Side chain substitutions in a minibinder against an acyl-CoA thioesterase

The starting design was a helical minibinder of 69 residues, with its second and third helices set against an acyl-CoA thioesterase from Elusimicrobiota. All structures and all effects of substitutions described here were inferred by computation, and none was measured.

Target sequence: MNKLQLRIAYADTDTMGVVYYGNYLTFFERGRTEWLREIGLEYKEIEKRGFCFPVTYAECKYKSPAKYDDLITVETRLTDIGAASITCEYEVKCDDKLLAVGKTVHPFVNKDLKVVRFPKDIREIFEKNIEAGHCGK

Starting binder sequence: SNLSDAEIYSIMKDAKNMAAEELRRKGEKDADEKLEILEEEYEKYSKNRKPSAATILAQFLGFLAMLLQ

Computed backbone of the complex, before any changes:
Amino acid sequence: MNKLQLRIAYADTDTMGVVYYGNYLTFFERGRTEWLREIGLEYKEIEKRGFCFPVTYAECKYKSPAKYDDLITVETRLTDIGAASITCEYEVKCDDKLLAVGKTVHPFVNKDLKVVRFPKDIREIFEKNIEAGHCGK
Amino acid sequence: SNLSDAEIYSIMKDAKNMAAEELRRKGEKDADEKLEILEEEYEKYSKNRKPSAATILAQFLGFLAMLLQ
């Protein structure tokens, strides 16, 4: 599991003073990028090898708002591995308060956007880092 | 109205079969590899029960769209 801290800026908020609901997906992406770095699969290096992970499914369940100057923690986990896909789950917290939970699904593709199997080295790293998922509610 | 879980998993199986037919019809060089990937991914989704059948179907259909492009 990766934990990424982010300070909420005015640019992240709407006219009501809370984080735009869509910005949580950007928080998930940033958390996923740092998680990949931590496990040894830096996304820039994966792209140099001719691969990427597009998103084909995303969900976010909003529990409590985040507002300007909150220090949030984005927790990212790998919860499932297919032949050519991964599933990540997310929790966004401020102190001990749960603000949001999320899930994304990413097919593994080459530069032509064709779905391909993971190379052996990549699959082995994912298998070593898979965790139990959260039950959705 | 409401589809039962059994009906949703039947839809998922039908979608898998339709995707397999499309891969065979296109006959591209990577068709056999994609057919193997399709079956392995389908087995994963077909055994999953959480959080709901409808959510699992949505995830599988998103994967199929990428696989077939």
């Amino acid at each position: 599991m990766n934990k990424l801290q982010l300070r909420i800026a005015y640019a992240d908020t709407d006219t009501m003073g809370v984080v735009y609901y869509g910005n949580y997906l950007t928080f998930f992406e940033r958390g996923r990028t740092e998680w990949l770095r931590e496990i040894g699969l830096e996304y820039k290096e994966i792209e140099k090898r001719g691969f990427c992970f597009p998103v084909t499914y995303a969900e976010c369940k909003y529990k409590s708002p985040a507002k300007y100057d909150d220090l949030i923690t984005v927790e990212t986990r790998l919860t499932d591995i297919g032949a050519a896909s991964i599933t990540c789950e997310y929790e966004v917290k401020c102190d001990d308060k749960l603000l949001a939970v999320g899930k994304t699904v990413h097919p593994f593709v080459n530069k032509d956007l064709k779905v391909v199997r993971f190379p052996k080295d990549i699959r082995e790293i994912f298998e070593k880092n898979i965790e139990a998922g959260h039950c959705g509610k | 109205s409401n589809l039962s879980d059994a009906e949703i998993y039947s839809i998922m199986k039908d979608a898998k079969n339709m995707a397999a037919e499309e891969l065979r019809r296109k006959g591209e060089k990577d068709a056999d590899e994609k057919l193997e990937i399709l079956e392995e991914e389908y087995e994963k989704y077909s055994k999953n029960r959480k959080p709901s059948a409808a959510t699992i179907l949505a995830q599988f259909l998103g994967f199929l769209a990428m696989l077939l492009q």

On the binder's second helix, E36 and E40 formed salt bridges with target R117, and I37 lay against target A84, V116 and R117. Binder E41 hydrogen bonded to the target backbone from A83 to S85, while binder K44 paired with target D80. On the third helix, Q59, F63, M66 and L67 covered a largely nonpolar target surface that included Y57, V105, P107 and V115.

The first design changed K to R at position 50, and predicted binding was essentially unaltered. In a binder loop, the lysine had rested against target C135, whereas the arginine only grazed C135 and G136. The charge was preserved and no substantial contact was added. The starting design was kept.

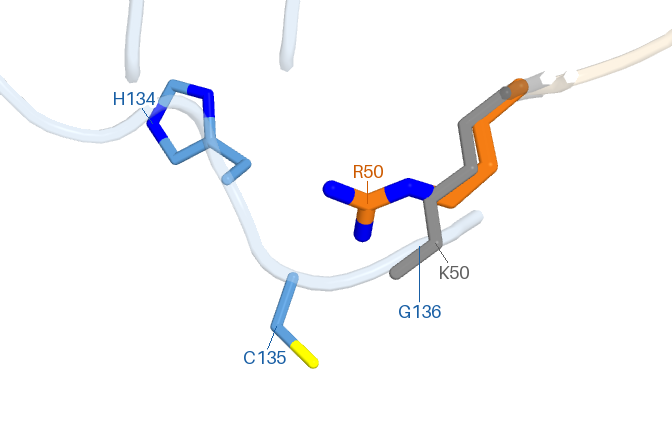
K to R at position 50 near target H134, C135 and G136, with the old side chain in gray, the new one in orange and target residues in blue. Each close-up shows one of several predicted models, with close polar atoms joined by dashes; a bond that most other predictions lack is treated as absent in the text.

With E to F at position 41 and Q to N at position 69, predicted binding weakened greatly. The model could not place this binder reliably, so only the old contacts offered clues. E41 had hydrogen bonded to the backbone of target A83, A84 and S85 and to the S85 side chain, which a phenyl ring cannot do. The shorter asparagine might also have fallen short of the target L113 backbone that Q69 reached. Neither substitution was retained.

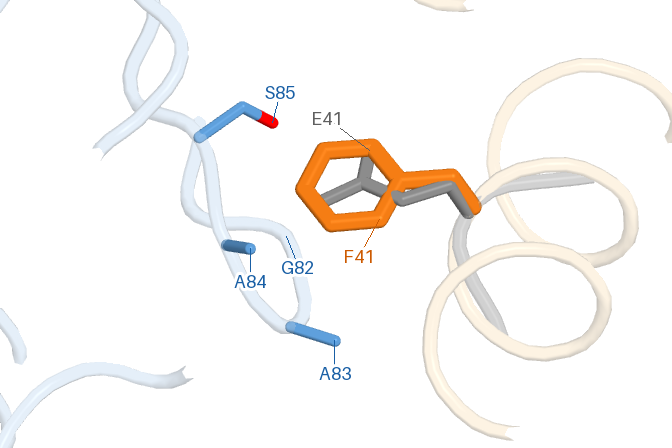
E to F at position 41, laid onto the earlier design's pose, beside target G82, A83, A84 and S85.

According to the model, K to E at position 44 together with M to L at position 66 likely diminished binding severely, and no dependable structure emerged. K44 had formed a salt bridge with target D80, which a glutamate would be expected to repel. M66 had nestled among target P54, T56, P107, V109 and V115, where a shorter, branched leucine might fit less well. Either could have been responsible, and both were discarded.

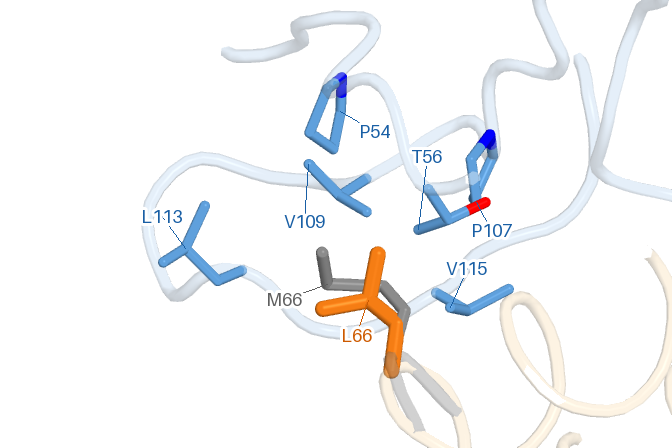
M to L at position 66 among target P54, T56, P107, V109 and V115.

For the binder carrying E to Y at position 33, predicted association was on par with the starting design. The glutamate, on the second helix, had scarcely reached target R117. The tyrosine leaned on target V116 and R117 and hydrogen bonded to the R117 backbone, and binder F63 gained contact with target A84. These additions brought no evident benefit, a reminder that more contact need not mean a better design. E33 stayed.

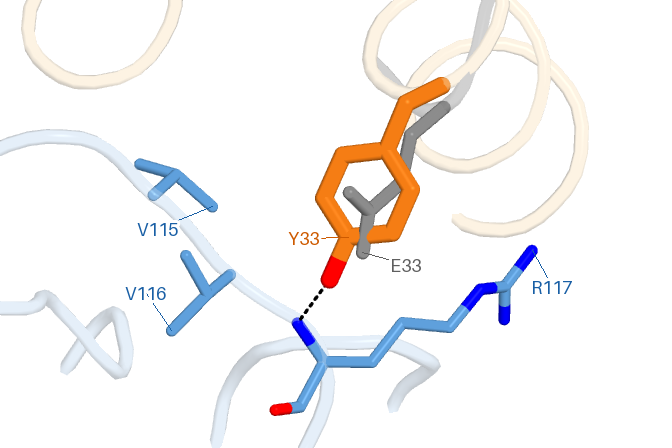
E to Y at position 33 beside target V115, V116 and R117.

When E was changed to R at position 41, predicted affinity fell steeply and the binder's placement became uncertain. Because this substitution was made alone, it showed that the position was sensitive. A carboxylate is well suited to accept hydrogen bonds from backbone NH groups, such as those of target A83 to S85. Neither arginine nor the earlier phenylalanine can do so, which plausibly explained both results. E41 was kept.

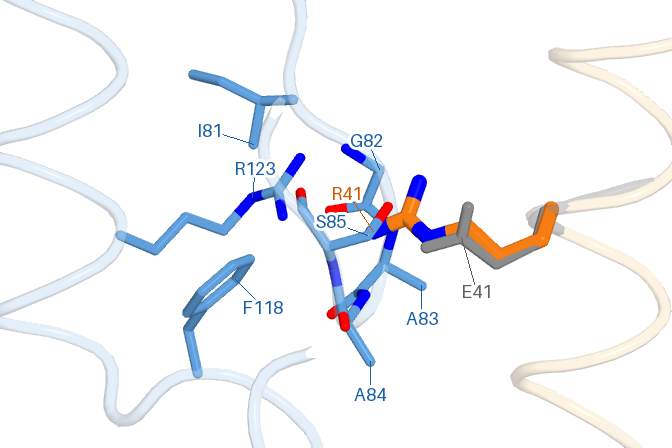
E to R at position 41, laid onto the earlier design's pose, near the target stretch from I81 to S85.

Introduced into the starting design, Q to M at position 59 boosted predicted binding. Both side chains lay against target Y57 and V105, but methionine presented a nonpolar chain where glutamine had presented an amide. This probably suited the aromatic ring and valine better. Binder F63, a helical turn away, also gained contact with target A84. The M59 design became the best design so far.

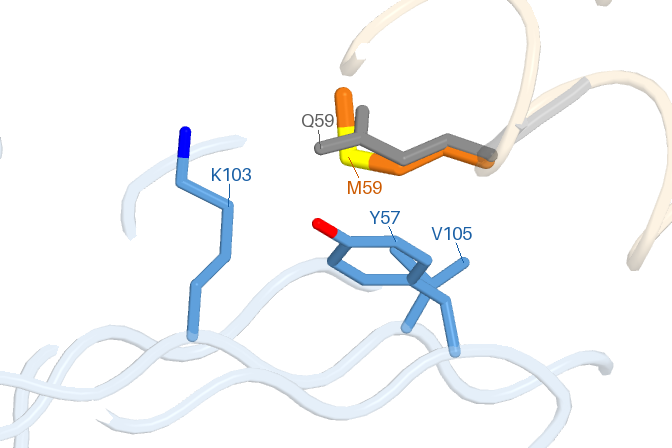
Q to M at position 59 against target Y57, K103 and V105.

With E to D at position 28 and I to Q at position 37, modelled binding was far weaker, and the complex could not be predicted with confidence. E28, in a binder loop, had formed a salt bridge with target K114 that a shorter acid might not reach. I37 had supplied a nonpolar surface to target A84, V116 and R117, which glutamine would make more polar. The two effects could not be separated, and both substitutions were dropped.

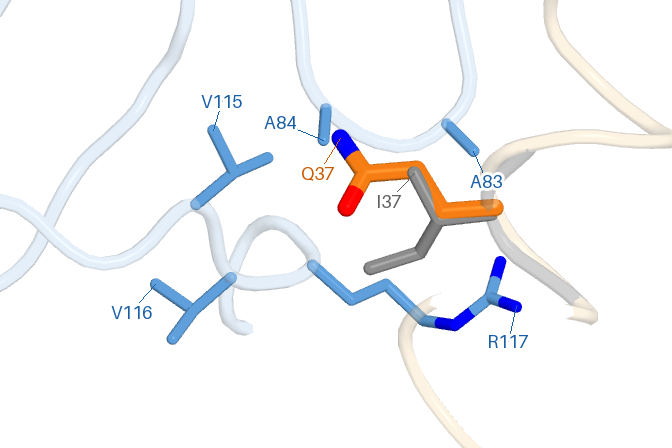
I to Q at position 37, laid onto the earlier design's pose, near target A83, A84, V116 and R117.

The model suggested that K to M at position 44, combined with P to A at position 51, likely enhanced binding. M44 gave up the lysine's salt bridge with target D80 and its hydrogen bond to S85, and settled against I81 and G82. Binder Q69 also lost a backbone hydrogen bond to target K114. An exposed salt bridge can be worth little once the cost of displacing water is paid, so nonpolar contact may have been the better trade. Loop residue 51 only brushed target K103 before and after, but removing a proline can free the backbone, so it may have contributed too. Both substitutions were carried forward.

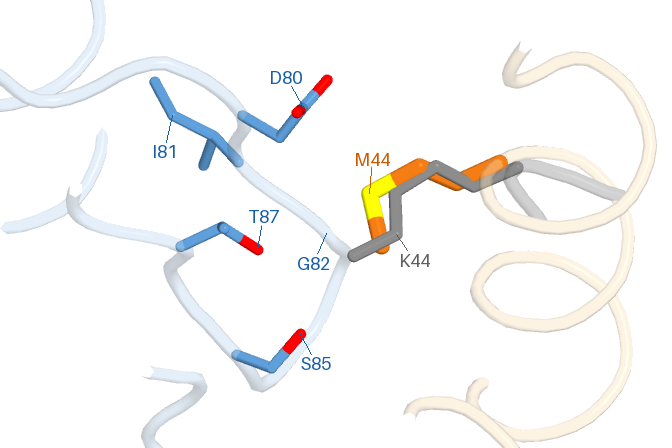
K to M at position 44 near target D80, I81, G82 and S85.

For the design with M to I at position 44 and M to R at position 59, predicted association was strongly disfavored relative to the best design so far. The shorter I44 still met target G82 but no longer I81. R59 stayed against target Y57 and V105 and formed a salt bridge with the target's E59, yet it also brought positive charge close to target K103. That repulsion, the lost contact or both may have outweighed the new ion pair. Both methionines were retained.

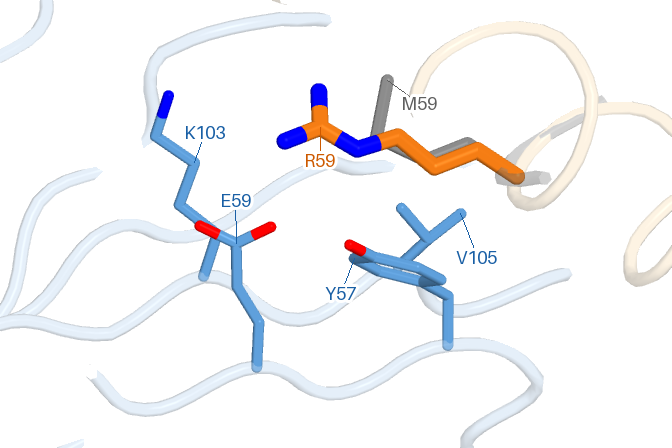
M to R at binder position 59 near target Y57, E59, K103 and V105.

Upon substitution of K to Q at position 34, predicted affinity moved upward. The lysine, on the second helix, had made only glancing contact with target K114 and V115. The glutamine hydrogen bonded to the V115 backbone. The gain probably reflected this bond, perhaps helped by the removal of a positive charge near K114. Q34 joined the best design so far.

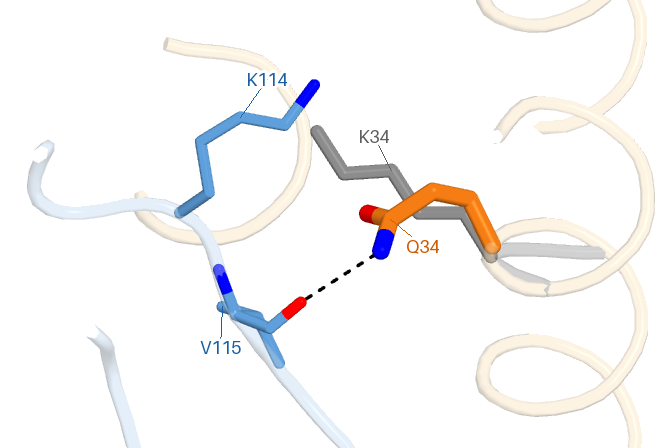
K to Q at position 34 beside target K114 and V115.

Placed in that design, A to F at position 58 and F to V at position 63 sharply impaired predicted binding. Residue 58 touched target Y57 as either alanine or phenylalanine. F63 had lain against target S85, P107 and V115, whereas the small valine hardly reached T56, P107 and V115. Although binder I37 gained contact with V115, the space left by the ring was a plausible cause. Crowding by F58 could not be excluded, and neither substitution was kept.

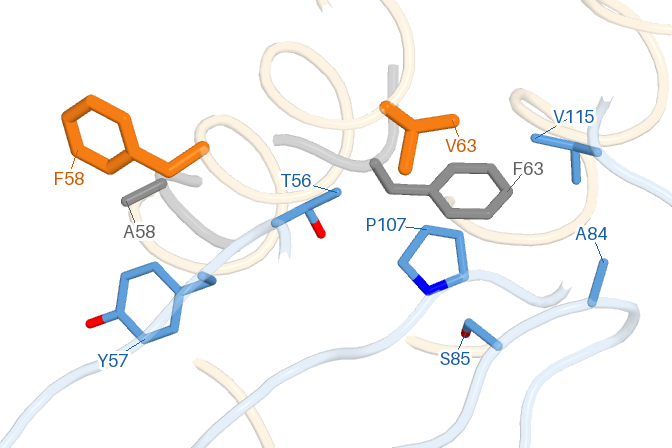
F to V at position 63 and A to F at position 58, with target T56, Y57, S85, P107 and V115.

With E to D at position 40 and F to D at position 63, predicted binding again dropped greatly, this time without a trustworthy structure. E40 had touched target A83 and paired with R117, and shortening it might have strained that salt bridge. D63 would put a small, charged group where a ring had covered target P107 and V115. This agreed with a need for nonpolar bulk at position 63, without isolating it. Both substitutions were set aside.

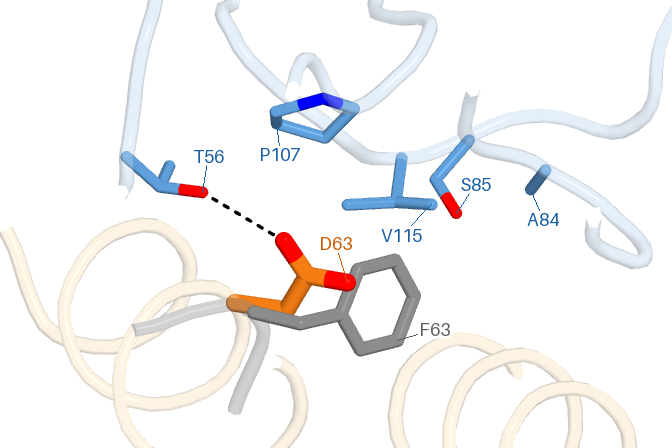
F to D at position 63 near target T56, S85, P107 and V115.

Made in the best design so far, K to R at position 50 likely diminished binding greatly, according to the model. The substitution had been neutral in the starting design, but K50 had since acquired a salt bridge with target D80 and a hydrogen bond to the T79 backbone. The arginine lost both and merely skimmed target T79, D80, I130 and E131. The wider interface shifted as well: binder E36 lost its salt bridge with target R117, M59 left Y57, and I37 traded V116 for V115, while E41 gained contact with A83 and A84. This rearrangement may have explained the size of the drop. K50 remained.

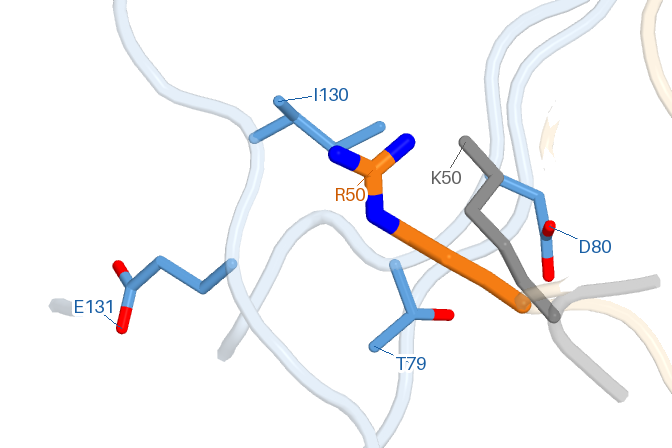
K to R at position 50, with the old binder laid onto the new pose, near target T79, D80, I130 and E131.

For the binder with M to K at position 44 and M to A at position 66, predicted association was less favorable than for the best design so far. K44 recovered its bonds to target D80 and S85, but binder K50 lost its own to T79 and D80, as though the lysines competed for one acid. A66 touched only target P107, leaving the rest of the methionine's nonpolar site uncovered. Either loss could have mattered, and the methionines stayed.

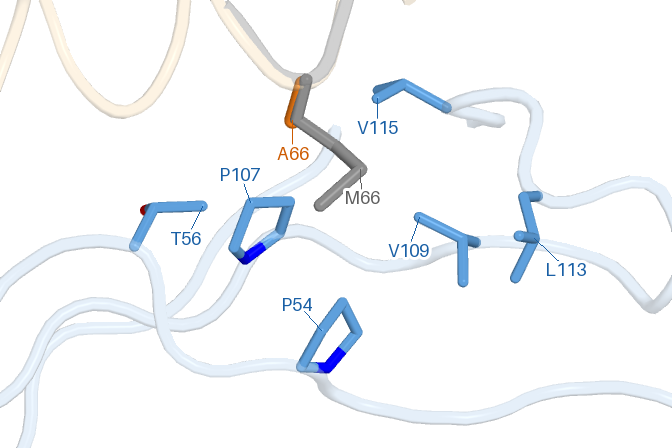
M to A at position 66 among target P54, T56, P107, V109 and V115.

Under Y to F at position 45 together with K to R at position 50, predicted affinity rose. This time R50 kept the salt bridge with target D80 and lay against H134, although the bond to T79 was lost. Binder M44, which had slipped away from target I81, regained it, and binder T55 met target Y57. Residue 45, on the second helix, had only marginal contact with target S85 and V105 in either form, so its own contacts did not explain the result. Since R50 alone had fared badly in the same design, removing the tyrosine hydroxyl apparently changed how the arginine was accommodated, though F45 was never tested alone. Both substitutions were carried forward.

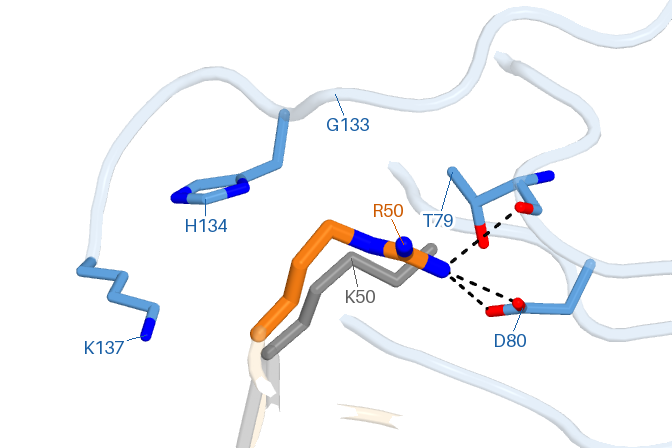
K to R at position 50 near target T79, D80, G133 and H134.

Swapped into the best design so far, M to K at position 44 and R to S at position 50 impaired predicted binding. K44 again bonded to target D80 and S85, at the expense of contact with I81. S50 made a backbone hydrogen bond to target K103 but lost the arginine's contacts with D80 and H134. The results were consistent with D80 being better served from position 50, although position 44 was never varied alone. Neither substitution was adopted.

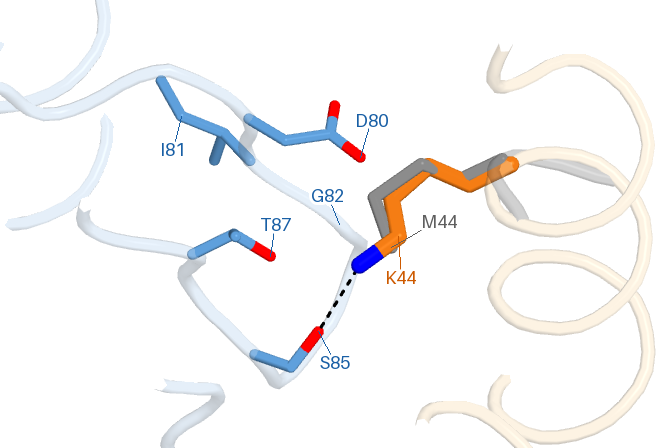
M to K at position 44 near target D80, I81, G82 and S85.

The best design overall therefore carried Q34, M44, F45, R50, A51 and M59. It was predicted to bind far better than the starting design, and its interface was modelled with confidence.

Final binder sequence: SNLSDAEIYSIMKDAKNMAAEELRRKGEKDADEQLEILEEEYEMFSKNRRASAATILAMFLGFLAMLLQ

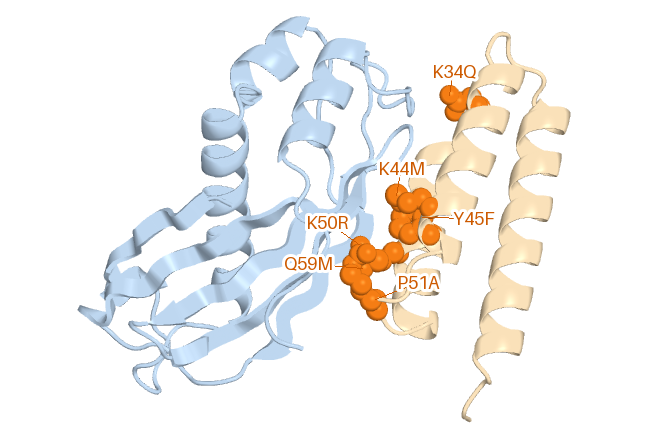
The whole final complex, with the target in pale blue, the binder in pale orange and the side chains that differ from the start as orange spheres.

The predictions favored a binder that matched polar groups to the target's exposed backbone and nonpolar groups to its hydrophobic surface. The clearest evidence, from single substitutions, supported glutamate at binder position 41 for target A83 to S85, glutamine at 34 for the V115 backbone, and methionine at 59 for Y57 and V105. Paired substitutions suggested keeping nonpolar side chains of sufficient size, namely I37, M44, F63 and M66. The favored design also retained acids facing the target's basic residues, with E28 and D30 at K114 and E36 and E40 at R117. Target D80 was paired with a basic residue at position 50, where arginine was favored only alongside F45. The predictions argued against aromatic or basic residues at 41 and, less directly, against small side chains at 63 or 66, charged ones at 44, and a positive charge at 59 next to target K103.